User: My starting design is a nanobody against a bacterial two-component system response regulator. How does it sit on the target?

Target: MSAKEKTILIVDDELEVSELFSEMLTLVGFQVRSSHHYQHAIESINTSPPDGIVLDVMMPETSGLEVLNFVRKHPIYRDIPVVIVSSKGFPVDIDNGVKAGANIYLTKPVSFPDLTRAVQNALQASR

Starting design: DVQLVESGGGLVQPGGSLRLSCAASESLSSINGVAWYRQGPGEQRELVAVIFSVGRKDYADSVKGRFTISRDNAKNMVYLLMSNLRPEDTAVYYCNRNPNAPWGQGTQVTVSS

The predicted pose of the binder on its target:
Amino acid sequence: MSAKEKTILIVDDELEVSELFSEMLTLVGFQVRSSHHYQHAIESINTSPPDGIVLDVMMPETSGLEVLNFVRKHPIYRDIPVVIVSSKGFPVDIDNGVKAGANIYLTKPVSFPDLTRAVQNALQASR
Amino acid sequence: DVQLVESGGGLVQPGGSLRLSCAASESLSSINGVAWYRQGPGEQRELVAVIFSVGRKDYADSVKGRFTISRDNAKNMVYLLMSNLRPEDTAVYYCNRNPNAPWGQGTQVTVSS
């Protein structure tokens, strides 16, 4: 019920993955926007800050961690919850994502309940 | 706004089967995933099965192995085949693509001896 008014920005360069995640989050009541590269993601955040971000750190040309760094260093956006979703699942990768400021780190492939629960938990913890 | 209309509910004994139908007013190929939800007496609505646009399916743990969701894009239909029904499956069943969009009237499933 209350999740229906929260907006999630998905930052992932893989269109099919982004569409699947959008379907998952929509079915549990989120509004969803997508960006497929760094500059577009930054513009989207600046235009209308989301309530949470789902972020793939493995993007061509620019690391998704640069989006996270932008958010965490910003005086207004720095507390926006960020869930990393990445094919890199070694403990060092997870630790690096968390040290960079991610609230939750998920390893691809991601199940429907794991993604939706992670986003919901990240939004609750940021209160 | 795509309208989704549920049908196929009824009274069934424990262990029985029913197939629910979800008819879409527009082409299903133009909409994202579709899910079945249910609401029992005095309970909150819960998601029980989903079929995504790419064909992947997911189920709530309580119905895995007993329910099967399927999609027929040519007929604009989504189905929920319910097998080995239990009294706790008694609920009004709804299909929707976005829980923030309007809900249909639903279809009542009653499992009772």

Expert: It covers a largely hydrophobic, helical patch. With each chain numbered sequentially, without an antibody scheme, binder Phe52 in CDR2 rests against target Leu20, Glu23, Met24, Leu27 and Phe112. Binder Leu47, Val50 and Asp58 also meet Phe112. The binder makes hydrogen bonds from Gly33 and Ser53 to target Glu23, from Tyr37 to the backbone of target Leu27, and from Asn100 to that of target Gly29.

All structures and outcomes here are computed, not measured, with effects judged by comparing the scores of predicted interfaces.

User: What does the binder replacement p.Asn100Trp do in the first round?

Expert: It is inferior to the start by the score. Asn100 in CDR3 hydrogen-bonds to the target's loop at Gly29, and the tryptophan variant has no reliable placement. A small amide probably suits that backbone better than a bulky ring.

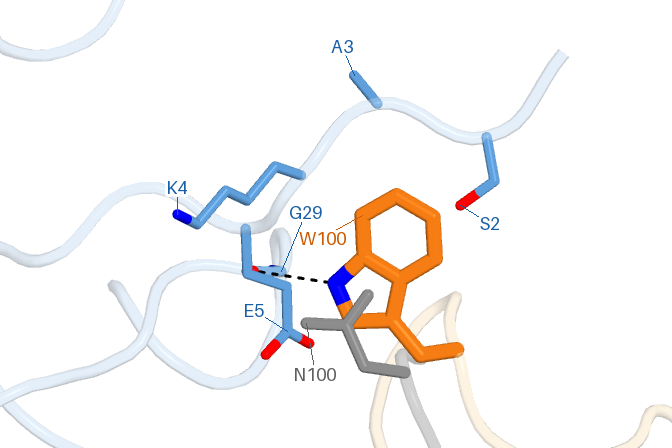
Replacement p.Asn100Trp, with the old side chain gray, the new one orange, and target residues including Glu5 and Gly29 blue. Only one of the repeated predictions is pictured each time, with dashes for its possible hydrogen bonds; a bond that most other predictions lack is treated as absent in the text.

User: What about p.Phe52Tyr, p.Asp58Ser and p.Asn100Pro together?

Expert: By the score, they are far inferior. Binder Phe52 and Asp58 normally share target Phe112, while Asn100 holds the loop; now the pose is uncertain. Burying a hydroxyl or losing the amide could be costly, but the effects cannot be separated.

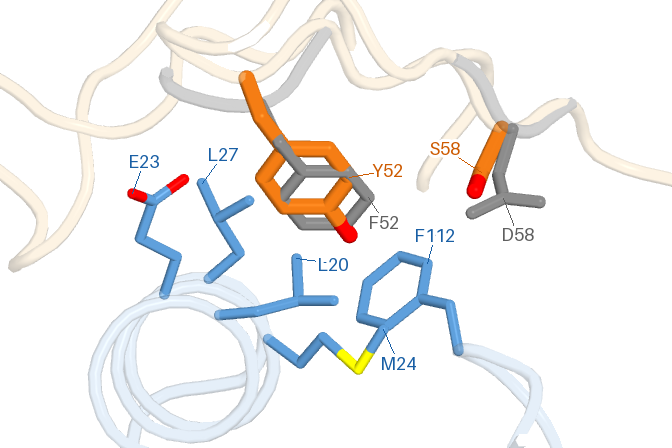
Replacements p.Phe52Tyr and p.Asp58Ser, laid onto the earlier pose, near target Leu27 and Phe112.

User: And p.Ala35Pro, p.Phe52Tyr and p.Asn100Asp?

Expert: This set is also far inferior. Ala35 in CDR1 grazes target Leu27 in the start, but the variant's contacts cannot be trusted. Proline might distort the binder's strand, on top of changes facing the hydrophobic patch and the loop.

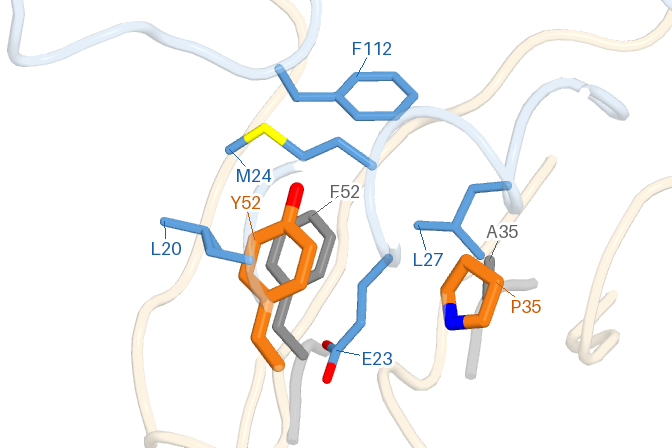
Replacements p.Phe52Tyr and p.Ala35Pro beside target Met24, Leu27 and Phe112.

User: How do p.Phe52Asp and p.Asn98Met fare?

Expert: The score puts them far below the start. No dependable pose remains to show whether binder Met98 inherits Asn98's contact with target Thr26. A carboxylate facing leucines and methionine is a plausible cause, though it is not tested alone.

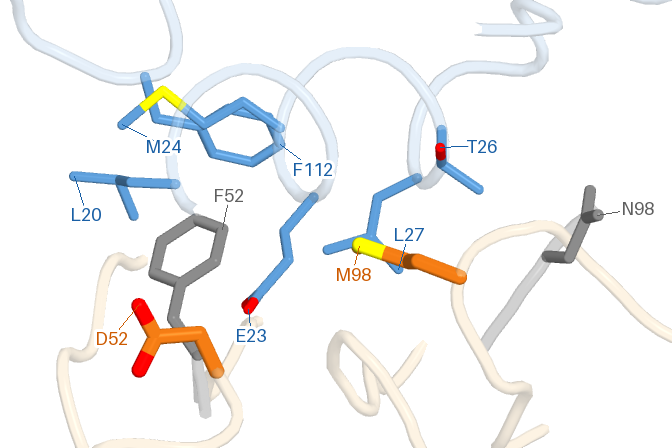
Replacements p.Phe52Asp and p.Asn98Met, laid onto the earlier pose, near target Met24, Thr26 and Leu27.

User: What happens with p.Gly33Asp and p.Asn100His?

Expert: The pair is far inferior by the score. Both original residues supply hydrogen bonds, to target Glu23 and Gly29 respectively, and the variant does not dock convincingly. The new aspartate may repel Glu23.

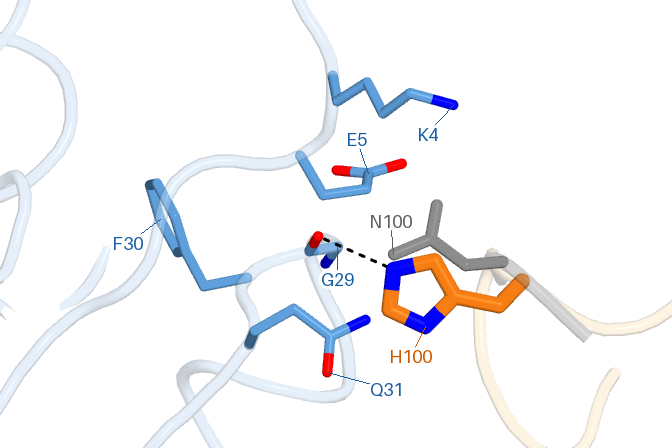
Replacement p.Asn100His near target Glu5, Gly29 and Phe30.

User: And p.Gly33Val, p.Pro99Met and p.Asn100Trp?

Expert: Far inferior again. Binder Pro99 originally lies along target Leu27, Val28 and Gly29; the new arrangement is unresolved. Every replacement adds bulk at a contact, so crowding is possible.

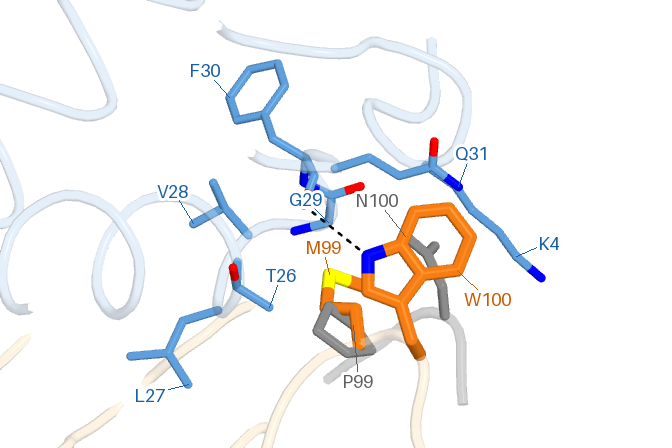
Replacements p.Pro99Met and p.Asn100Trp near target Leu27, Val28 and Gly29.

User: What does p.Leu28Ile do alone?

Expert: It is superior by the score and becomes the current lead. Neither side chain at this CDR1 position keeps contact with the target. Elsewhere, binder Ala35 settles against target Leu27, and binder Pro99 leaves target Val28. The benefit may be indirect, through the shape of CDR1.

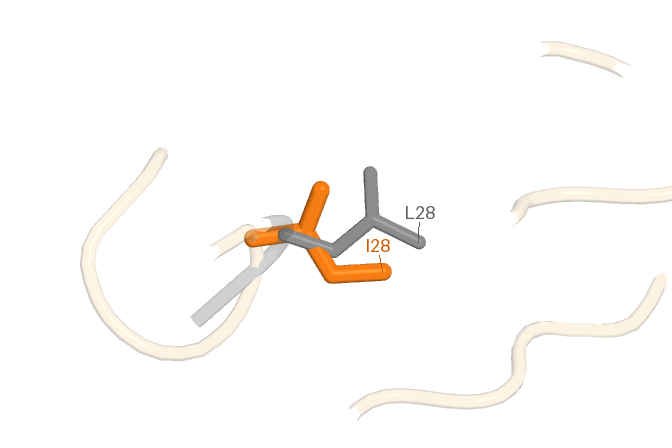
Replacement p.Leu28Ile, with no target residue near enough to draw.

User: On that lead, what about p.Asp58Gln, p.Asn98Ser and p.Asn100Ser?

Expert: They are inferior by a wide margin. In the current lead, Asp58 meets target Phe112, Asn98 meets Thr26, and Asn100 reaches Glu5 and Gly29. The variant cannot be placed reliably, which suggests that staying polar is not enough; reach may matter too.

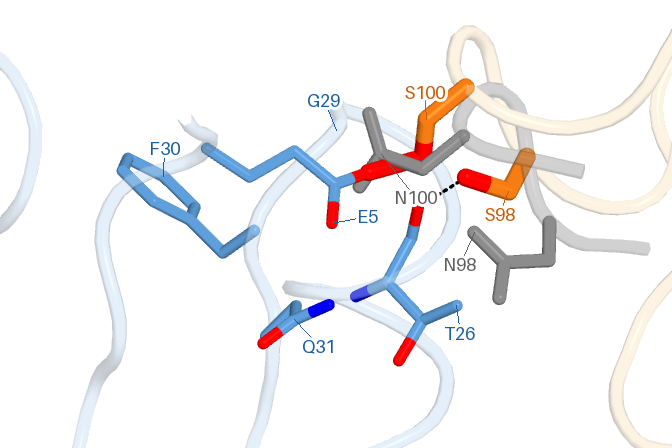
Replacements p.Asn100Ser and p.Asn98Ser near target Glu5, Thr26 and Gly29.

User: How does the round with p.Phe52Ile and p.Ser53Gly go?

Expert: It ends about level by the score, so the current lead stays. Ile52 keeps the ring's target partners except Phe112, while Gly53 gives up the hydrogen bonds to Glu23. Binder Arg56 gains target Met24, and binder Ala35 loses Leu27. Another sizeable hydrophobic residue thus seems tolerable at 52, at least beside glycine.

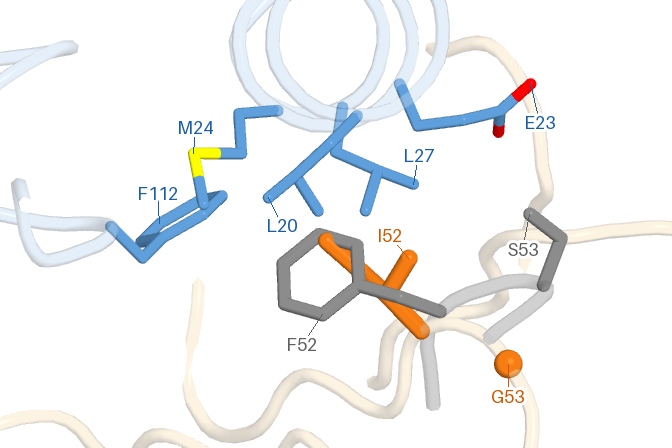
Replacements p.Phe52Ile and p.Ser53Gly near target Glu23, Met24 and Phe112.

User: And p.Gly33Ser by itself?

Expert: That is inferior by the score. Glycine's backbone hydrogen bond to target Glu23 gives way to simple packing by serine. Even a small side chain may disturb the fit here.

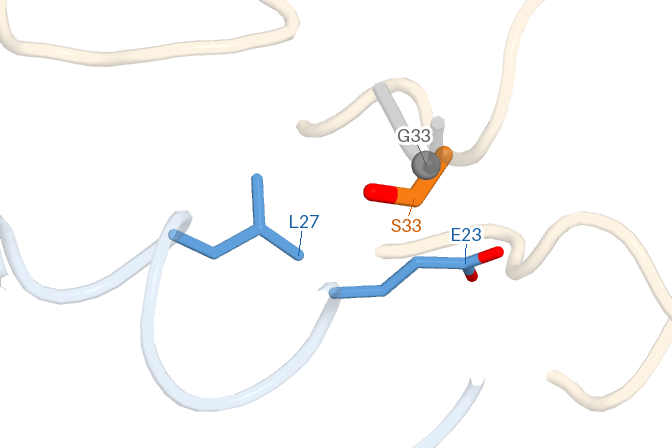
Replacement p.Gly33Ser beside target Glu23 and Leu27.

User: What if p.Gly33Ser comes with p.Ala35Tyr and p.Arg97Lys?

Expert: The result is far inferior to the current lead. There, binder Ala35 sits against target Leu27 and Arg97 skims Thr26 and Leu27; here, no credible pose emerges. Tyrosine may overfill alanine's space, compounding the serine's cost.

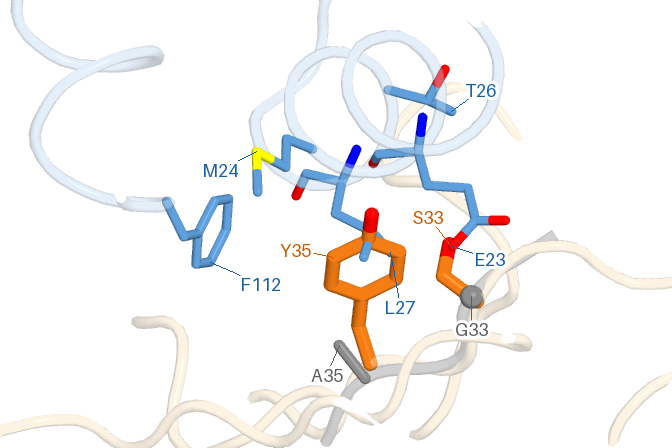
Replacements p.Ala35Tyr and p.Gly33Ser, laid onto the earlier pose, near target Glu23 and Leu27.

User: What about p.Asn32Ile, p.Gly33Leu and p.Arg97Tyr?

Expert: These too score as far inferior. Binder Asn32 brushes target Glu23 and Gly33 bonds to it, whereas the variant's position is uncertain. Larger, greasy side chains probably suit that carboxylate poorly, although Tyr97 could contribute.

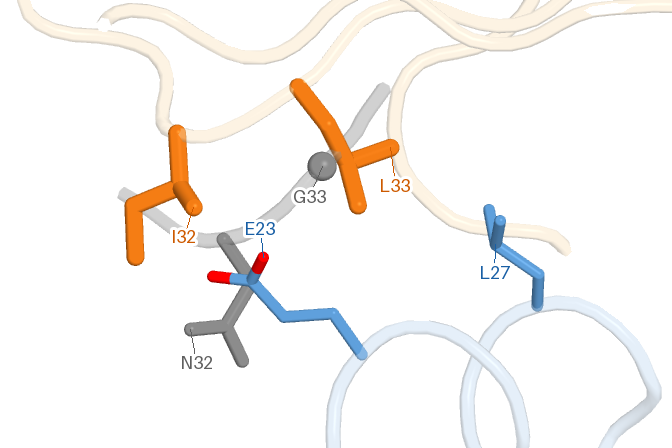
Replacements p.Gly33Leu and p.Asn32Ile beside target Glu23 and Leu27.

User: How do p.Arg56Thr and p.Pro99Val compare?

Expert: They are superior by the score, and both join the current lead. Binder Val99 forms a backbone-to-backbone hydrogen bond with target Leu27 and rests on Val28, replacing proline's packing on Leu27 and Gly29. Unlike proline, valine has a backbone NH to donate, which may help. Thr56 retains only target Leu20 among arginine's faint contacts. Binder Tyr37, Asp58 and Asn98 lose their contacts with target Leu27, Phe112 and Thr26 respectively. Neither replacement can take sole credit.

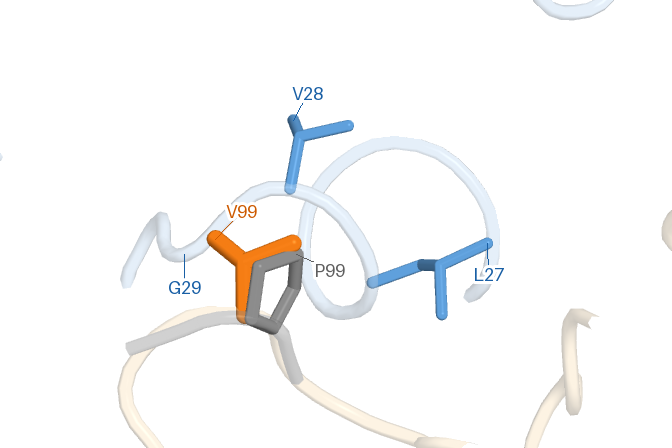
Replacement p.Pro99Val, with the old binder laid onto the new pose, near target Leu27, Val28 and Gly29.

User: And p.Ile31Arg, p.Asn32Tyr and p.Val54Ala?

Expert: The score rates this set superior, so all are carried forward. Arg31 newly grazes target Glu23, Tyr32 touches it as lightly as asparagine does, and Ala54 drops a faint contact with target Leu20. Binder Gly33 loses its hydrogen bond to Glu23. Arginine may offer some charge attraction, but these contacts do not really explain the gain.

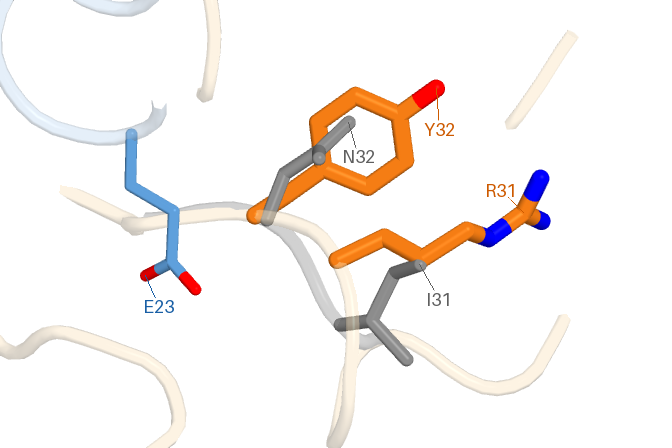
Replacements p.Asn32Tyr and p.Ile31Arg near target Glu23.

User: What comes of p.Val50Ile, p.Phe52Ala and p.Ser53Asn?

Expert: A far inferior design by the score. In the current lead, Val50 and Phe52 cover target Leu27 and Phe112 while Ser53 bonds to Glu23. The variant lacks a trustworthy pose, perhaps because alanine leaves the central patch unfilled, though its neighbours change too.

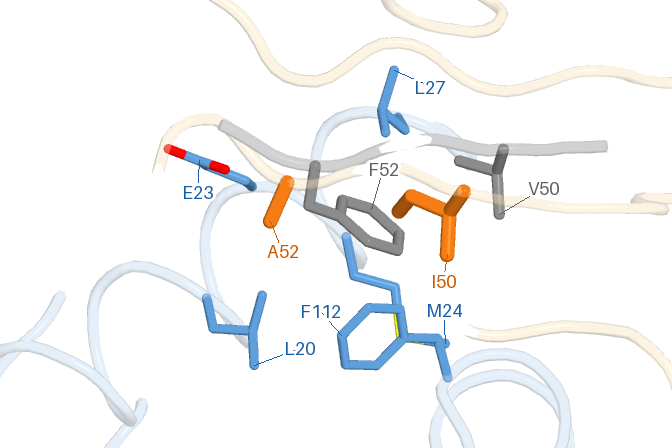
Replacements p.Phe52Ala and p.Val50Ile near target Met24, Leu27 and Phe112.

User: What about p.Ser29Leu, p.Thr56Leu and p.Lys57Thr?

Expert: The score is essentially unchanged, and they are not kept. Leu56 turns a light touch on target Leu20 into packing, while binder positions 29 and 57 still have no lasting contact. Binder Gly33 regains its bond to Glu23 and Asn100 meets target Glu5, so added contacts need not improve a design.

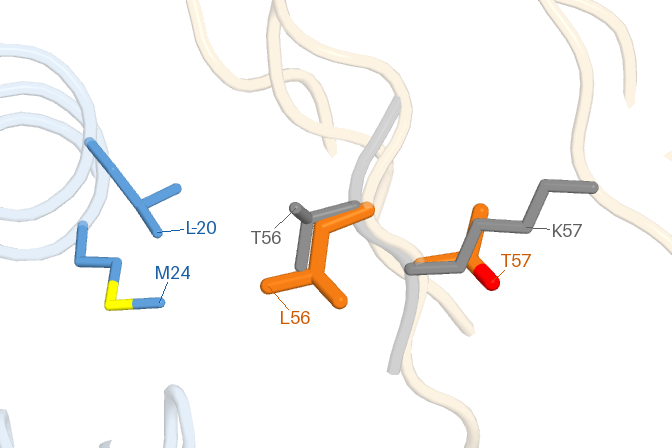
Replacements p.Thr56Leu and p.Lys57Thr near target Leu20 and Met24.

User: And p.Phe52Ser alone?

Expert: It is far inferior by the score. Without the ring spanning target Leu20, Met24, Leu27 and Phe112, the binder has no reliable placement. This round isolates position 52 and suggests that it needs hydrophobic bulk.

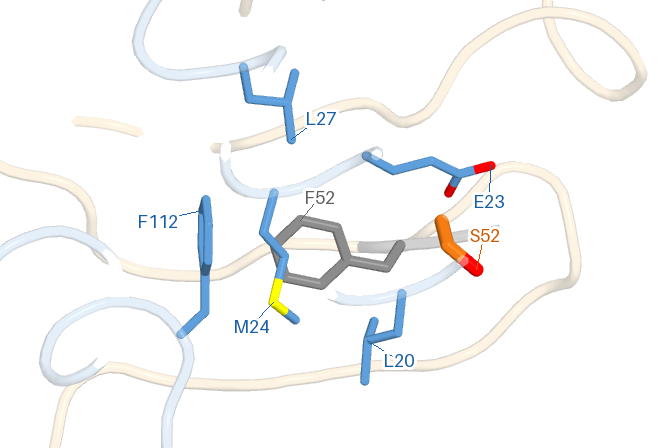
Replacement p.Phe52Ser among target Leu20, Met24, Leu27 and Phe112.

User: How does p.Gly33Ser behave on the current lead?

Expert: Here it is far inferior by the score. Glycine and serine both merely brush target Glu23 and Leu27, and binder Asp58 even gains packing and a hydrogen bond with target Phe112. The contacts do not explain the drop. Since Gly33's own hydrogen bond is already absent, its small size or backbone freedom is a likelier reason for both serine results.

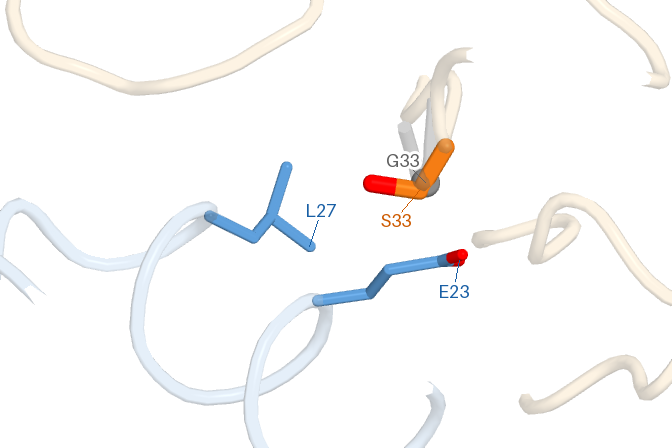
Replacement p.Gly33Ser with target Glu23 and Leu27.

User: Which design is best overall?

Expert: The one carrying p.Leu28Ile, p.Ile31Arg, p.Asn32Tyr, p.Val54Ala, p.Arg56Thr and p.Pro99Val. It is far superior to the start by the score, and its interface is predicted with confidence.

Final design: DVQLVESGGGLVQPGGSLRLSCAASESISSRYGVAWYRQGPGEQRELVAVIFSAGTKDYADSVKGRFTISRDNAKNMVYLLMSNLRPEDTAVYYCNRNVNAPWGQGTQVTVSS

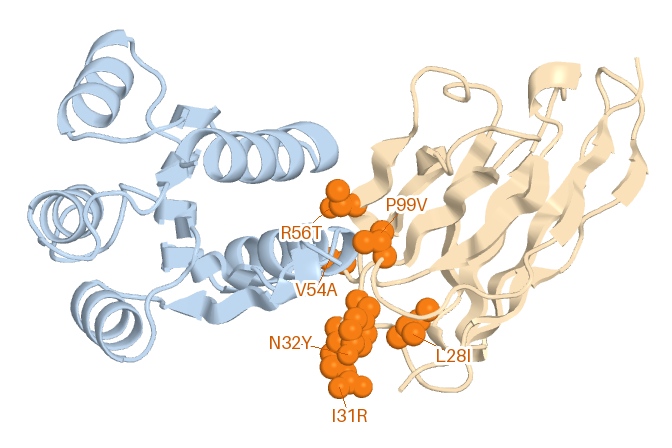
The final complex, with the target pale blue, the binder pale orange, and side chains that differ from the start as orange spheres.

User: So what does this target want from a binder?

Expert: The predictions favor a hydrophobic centre: binder Phe52 over target Leu20, Met24, Leu27 and Phe112, supported by binder Ala35, Leu47 and Val50. Around it, they favor hydrogen bonds from binder Ser53 to target Glu23, from the Val99 backbone to target Leu27, and from Asn100 to target Gly29. Val99 is only tested alongside Thr56, and Ser53 proves dispensable when paired with Ile52.

They disfavor a small polar residue at binder position 52, even serine in place of Gly33, and tryptophan at 100. Tyrosine or aspartate at 52, larger residues at 33 or 35, and other changes to Asn100 also look risky, though that evidence comes only from combinations. The predicted gains come with Gly33, Phe52 and Asn100 kept and the loops around them adjusted.